# Side-chain swaps in a minibinder for a MoaD/ThiS family protein

The target is a Bacillota protein, or possibly one domain of it, from the MoaD/ThiS family of small, ubiquitin-like sulfur carriers. The site covered a face of its β-sheet, the neighbouring helices and loops, and the C-terminal tail.

Target sequence: MKVKFFALLREITGLKETDAFQGATVRELLESLCAKYGRRLEEWVFAPREAQGPRSLSGNVIILVNGRAIEHLAGLETPLKKTDEVAIFPKLAGG

The starting binder was a helical protein of 89 residues: PSELERLKLIIRLLEAFARNLERHIDIAENDPEEFARIWRSFVRRSGLERFERMSLEEGRRWWIEDLKDMLSHVQKVLRDLRAAVKALQ

Here is the predicted structure of the unmutated complex.
């Protein structure tokens, strides 16, 4: 699948886009990306770790799958296909 | 909420994001003192040496180019979503 990065996320990853990562869900894709790019990316995409349960999405990004915000799909559990496009936008201050 | 209502909520979210991008582009193009404050805050938050090494003018050019690219992407998505809403009405 194709993943696109914008703004600060391009600087953290060094990429405008990549097809080198996989995941059956958005969560798995983000975990794979964070394994490569470390805590800097993790802090942008995931909320601080809770004592219980899986990590939730941060309030600092917008994630689109084929142009649809994941909040209107299954969130982090949205299934992904090899042909999907995932776009990750950082939210700007004040916006 | 219905599919139509959810699409309208996505559209509102992306419209607000696009307006914020347009505002930041306008500031960078037309308000150098305000841009300088925004840029310095961005550089501090980023913690990245590459941005710290940029002159203010280099940062302005990078910022405008990056925001315009992002805005173009969001506008394409909005165009498709609006067409989908129209088809459901």
């Amino acid at each position: 699948m194709k993943v696109k990065f914008f703004a600060l996320l391009r600087e953290i990853t060094g990429l405008k886009e990549t097809d080198a990562f996989q995941g059956a869900t958005v969560r798995e894709l983000l975990e794979s990306l964070c394994a490569k790019y470390g805590r800097r990316l993790e802090e942008w995409v995931f909320a601080p770790r809770e004592a219980q349960g899986p990590r939730s999405l941060s309030g600092n990004v917008i994630i689109l799958v084929n142009g649809r915000a994941i909040e209107h799909l299954a969130g982090l559990e949205t299934p992904l296909k090899k042909t999907d496009e995932v776009a990750i936008f950082p939210k700007l201050a004040g916006g | 909420p219905s599919e139509l209502e959810r699409l309208k909520l996505i559209i509102r979210l992306l419209e607000a994001f696009a307006r914020n991008l347009e505002r930041h582009i306008d500031i960078a193009e037309n308000d150098p003192e305000e841009f300088a404050r925004i840029w310095r805050s961005f550089v501090r938050r980023s913690g990245l040496e590459r941005f710290e090494r940029m002159s203010l003018e280099e940062g302005r050019r990078w910022w405008i180019e990056d925001l315009k690219d992002m805005l173009s992407h969001v506008q394409k998505v909005l165009r498709d979503l609006r067409a989908a809403v129209k088809a459901l009405q």

Nothing was measured in a laboratory: every structure and every outcome here was computed. Each variant carried one swap and was compared with the baseline, the best design up to that point.

## The rim of the site

The first variant put leucine in place of Asp66, in the binder's helix 4. The aspartate had rested against target Ala7, hydrogen-bonded to its backbone and formed a salt bridge with target Arg10. The modelled interface deteriorated. The variant could not be placed reliably, but a purely nonpolar side chain may have been a poor fit beside these polar groups.

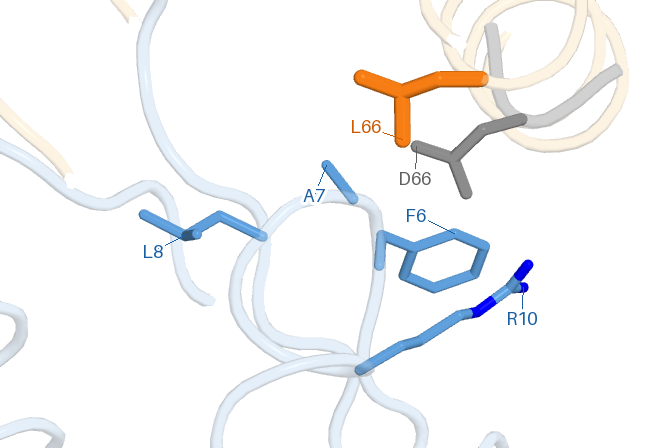
Leucine in place of Asp66 near target Phe6, Ala7, Leu8 and Arg10, with the old side chain gray, the new one orange and target residues blue. In every panel, a dashed line is a polar contact in that particular model; a bond that most other predictions lack is treated as absent in the text.

In binder helix 1, valine in place of Leu9 shortened a side chain that lay against target His72. Predicted binding stayed about the same, and the leucine was kept. The variant's position on the target was uncertain, so whether valine still reached the histidine was unknown.

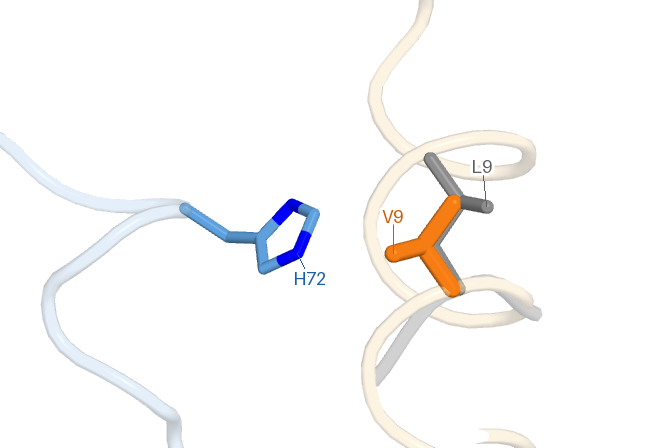
Valine in place of Leu9 beside target His72, with the variant laid onto the earlier design's pose.

Valine in place of Leu48 made the same substitution in a binder loop, where the leucine touched target Glu11. The modelled interface was essentially unchanged, and the baseline stood. Valine only grazed target Glu11, Ile12 and Arg40, and binder Ser46 lost its backbone hydrogen bond to Arg40. A somewhat smaller hydrophobic group was apparently tolerable here.

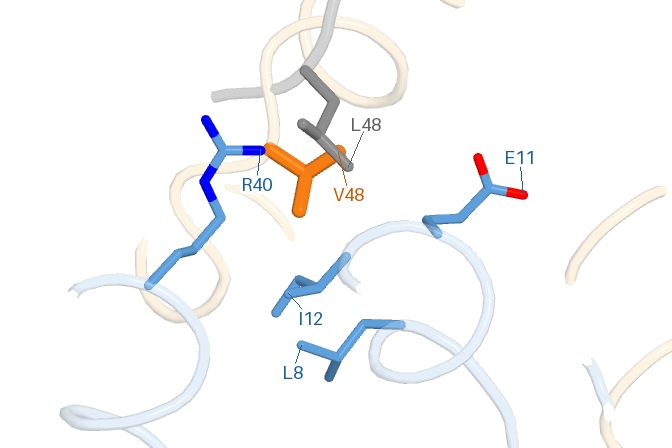
Valine in place of Leu48, with target Leu8, Glu11, Ile12 and Arg40.

## Helix 1 against the sheet and tail

Binder Leu21 had nestled against Leu92 in the target's tail. With tyrosine in place of Leu21, the design was a poorer predicted binder. No dependable binding geometry emerged, though a rigid ring with a polar tip may have fitted badly where two leucines had met.

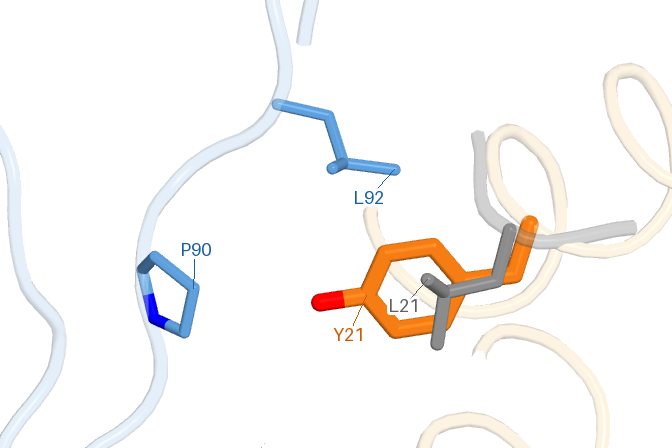
Tyrosine in place of Leu21 near target Pro90 and Leu92, with the variant laid onto the earlier design's pose.

One helical turn away, tryptophan in place of Phe17 enlarged a binder ring that sat on target Ile62 and Phe89. This swap was predicted to impair binding. Its contacts could not be established, but the larger indole may have crowded a hydrophobic patch that phenylalanine already filled.

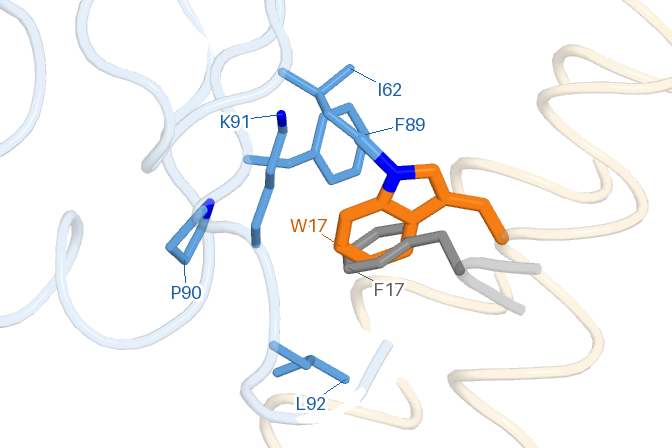
Tryptophan in place of Phe17, with target Ile62, Phe89, Pro90, Lys91 and Leu92.

## Helix 4 beside target Arg10 and Glu11

Histidine in place of Asp69 altered a binder residue that formed a salt bridge with target Arg10. The modelled interface worsened, and the variant's placement was doubtful. Histidine is mostly uncharged at neutral pH, so losing the attraction to arginine was a plausible cause.

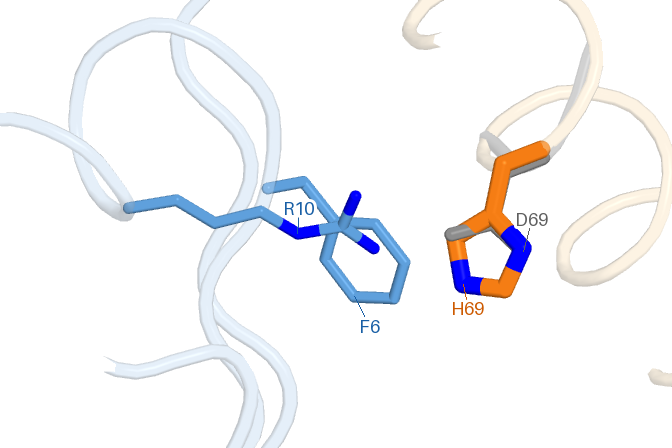
Histidine in place of Asp69, near target Phe6 and Arg10.

Glutamate in place of Asp69 lengthened that same salt-bridging side chain by one carbon. Predicted binding hardly moved, and aspartate stayed. The geometry was again too uncertain to confirm a bridge, but the two variants together suggested that negative charge mattered more here than exact length.

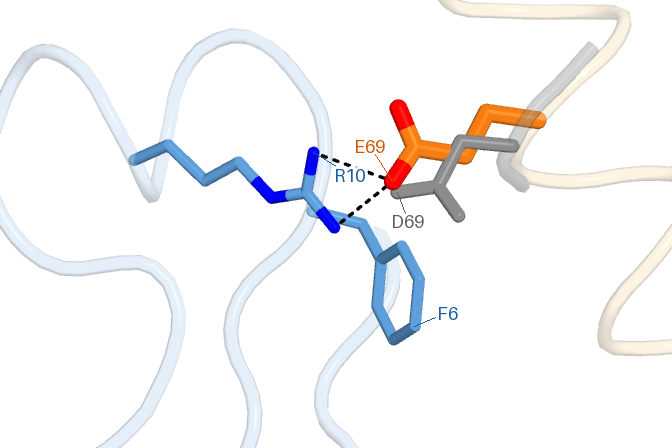
Glutamate in place of Asp69, near target Phe6 and Arg10.

Isoleucine in place of Trp62 removed a bulky binder ring that had leaned on target Ala7 and Glu11. The modelled interface improved greatly, and this variant became the baseline. Isoleucine merely brushed Glu11, while binder Asn20 gained hydrogen bonds to the backbone of target Leu92 and Ala93. Binder Asp66 lost its hydrogen bond and salt bridge and came near the like-charged target Glu11, so its original pairings were evidently dispensable in this setting. Removing the ring may have let the binder settle differently, with the benefit appearing at the target's tail.

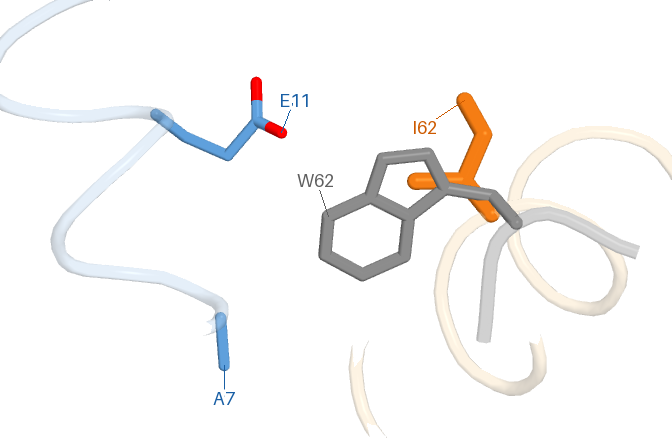
Isoleucine in place of Trp62, with target Ala7 and Glu11.

## Around target Arg68 and His72

Binder Arg6, in helix 1, had made only glancing contact with target His72. Tyrosine in place of Arg6 gave a poorer predicted binder. The new ring did lie against His72, but binder Leu7 parted from target Arg68, and binder Leu48 from target Glu11. A closer local contact did not guarantee a better interface overall.

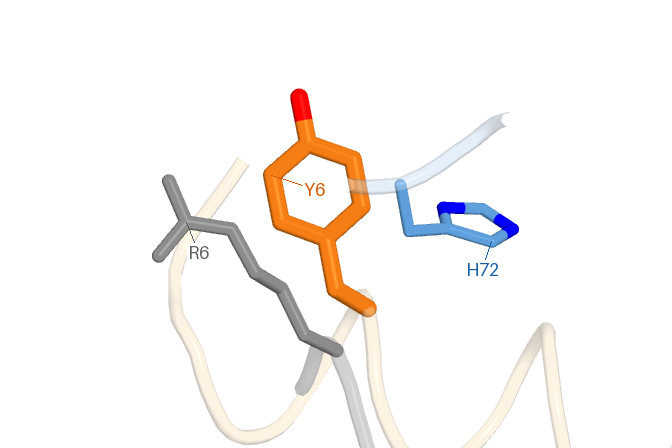
Tyrosine in place of Arg6, beside target His72.

Glutamate in place of Ala84 added a charge late in binder helix 4, where alanine had no consistent contact with the target. The swap was predicted to improve binding by a large margin and joined Ile62 in the baseline. The glutamate formed a salt bridge with target Arg68, although binder Leu48 lost touch with target Glu11. Its reach and negative charge probably turned an idle position into an anchor.

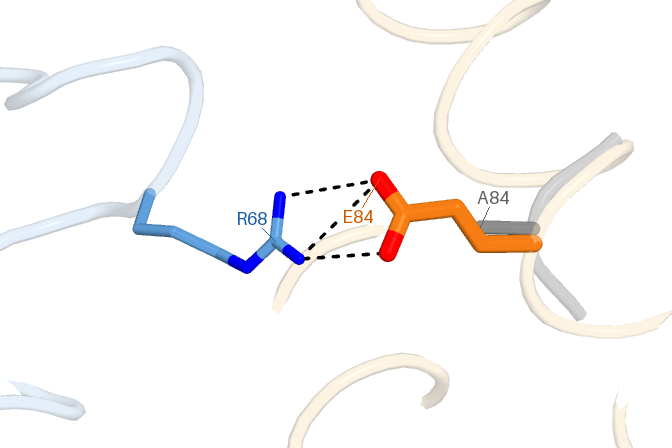
Glutamate in place of Ala84, with target Arg68.

Leucine in place of Arg6 revisited the binder position that skimmed target His72. The modelled interface deteriorated. Leucine touched the histidine just as lightly, so the contacts did not explain the result. Since both replacements fared worse, arginine's charge or polarity may have been useful at this edge.

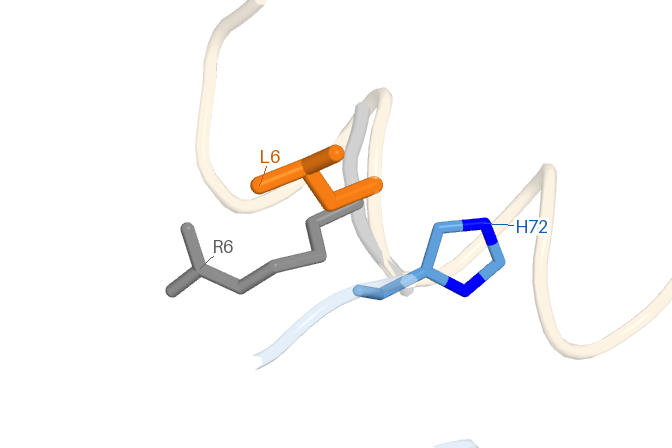
Leucine in place of Arg6, beside target His72.

Lysine in place of Leu14 introduced a positive charge where binder helix 1 pressed on target Leu64. This was a far poorer predicted binder. Lysine lay against target Gly67 and hydrogen-bonded to its backbone, while binder Leu9 and Ile10 left target His72 and binder Leu7 left target Arg68. Binder Asp66 regained its bridge to target Arg10, but binder Arg6 approached the like-charged Arg68. The charge likely disrupted a hydrophobic contact and shifted the helix, at a cost the new polar bonds could not repay.

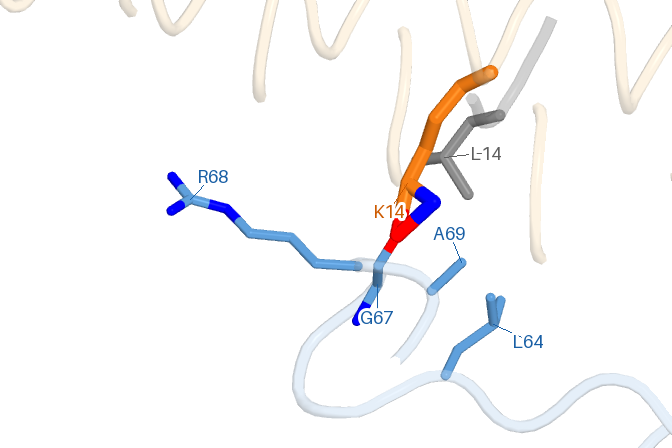
Lysine in place of Leu14, with target Leu64, Gly67, Arg68 and Ala69 and the old binder laid onto the new pose.

## The central sheet and flanking helices

Binder Met70, in helix 4, had covered target Phe6, Phe89 and Pro90. Glutamate in place of Met70 was predicted to impair binding severely, and no trustworthy arrangement of the complex remained. Burying a carboxylate among nonpolar rings strips away its water without offering a partner, which was the likely penalty.

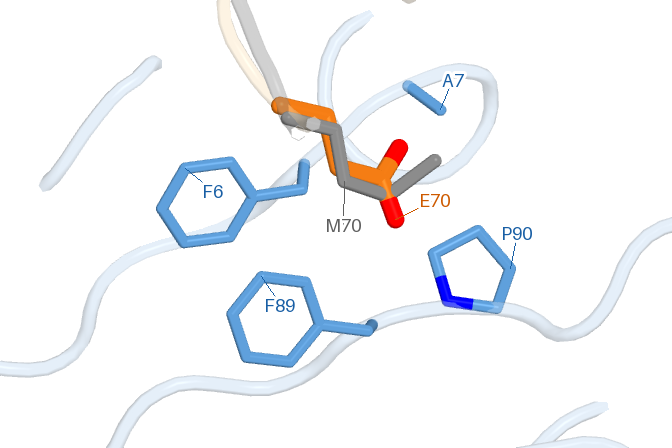
Glutamate in place of Met70, with target Phe6, Ala7, Phe89 and Pro90.

Alanine in place of Leu48 trimmed the binder loop residue that by now rested on target Ile12 and Arg40. The modelled interface deteriorated sharply. Alanine kept only a faint contact with Arg40. Valine had been tolerated, albeit on an earlier baseline, so the position probably needed more hydrophobic bulk than a methyl group.

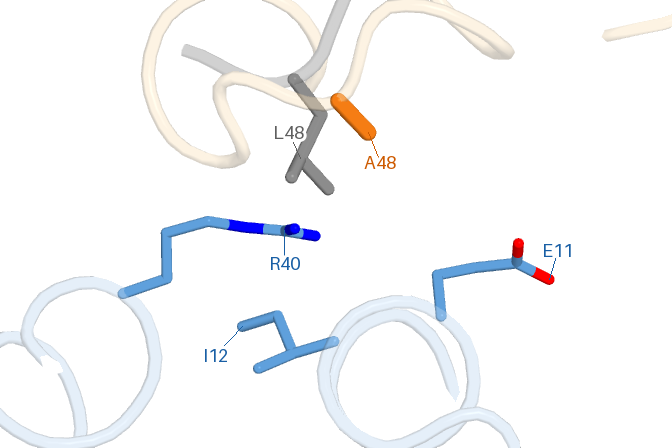
Alanine in place of Leu48, with target Glu11, Ile12 and Arg40.

## The loop carrying target Arg68

Glutamine in place of Glu84 kept the shape but removed the charge of the binder residue paired with target Arg68. Predicted binding fell steeply. Glutamine made no lasting contact with the target. Binder Leu14 also slipped off target Leu64 and binder Arg45 lost a hydrogen bond to target Asn60, although binder Phe17 reached target Pro90. The comparison pointed to charge, more than size, as the source of glutamate's benefit.

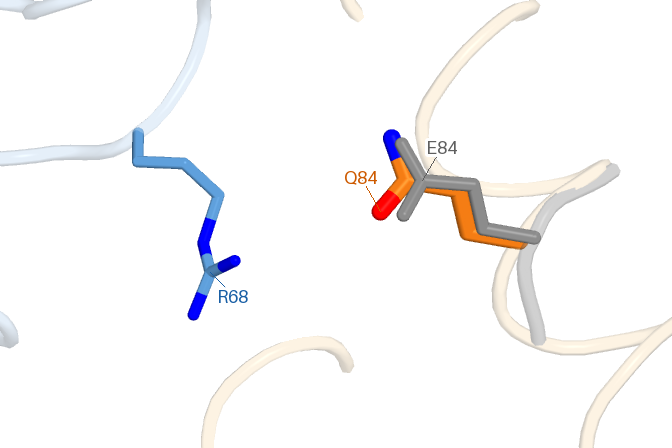
Glutamine in place of Glu84, with target Arg68.

Methionine in place of Ile10 changed a binder residue that lay against target Arg68 and His72. The result was a better predicted binder, and the swap was kept. Methionine held both contacts and extended to target Leu73. Binder Leu13 gained contact with target Ile62 and binder Met70 with target Ala7, while binder Leu7 and Asn20 drew away from target Arg68 and Gly95, respectively. The longer, unbranched chain probably followed this surface more closely than isoleucine could.

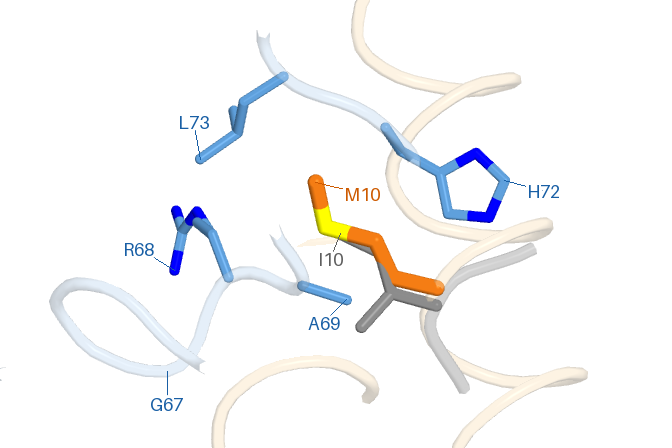
Methionine in place of Ile10, with target Gly67, Arg68, Ala69, His72 and Leu73.

## What the target wants from a binder

The best design carried isoleucine in place of Trp62, glutamate in place of Ala84 and methionine in place of Ile10. It was a far better predicted binder than the start, and its interface was modelled with confidence.

Final sequence: PSELERLKLMIRLLEAFARNLERHIDIAENDPEEFARIWRSFVRRSGLERFERMSLEEGRRIWIEDLKDMLSHVQKVLRDLRAEVKALQ

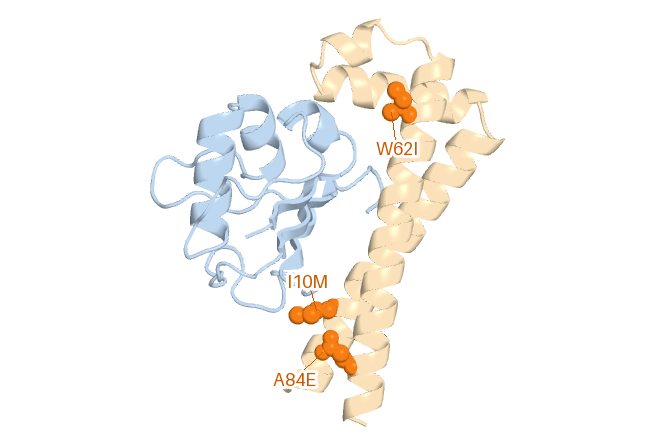
The whole final complex, with the target pale blue, the binder pale orange and the side chains that differ from the start shown as orange spheres.

The predictions favored a hydrophobic centre, with binder Leu14, Phe17 and Met70 covering target Leu64, Ile62, Phe89 and Phe6, and binder Leu21 meeting target Leu92. On the flanks they favored flexible methionine at binder position 10, enough nonpolar bulk at 48, and isoleucine over tryptophan at 62. Binder Asn20, Arg23 and His24 hydrogen-bonded to the backbone of the target's tail, though none was tested by a swap.

At the rim, the predictions favored acidic side chains facing the target's arginines: glutamate at binder position 84 for Arg68, and aspartate or, less certainly, glutamate at 69 for Arg10. They disfavored removing those charges, putting lysine at 14 or glutamate at 70, introducing larger rings at 17 or 21, and exchanging binder Arg6 or Asp66 for the uncharged residues tried.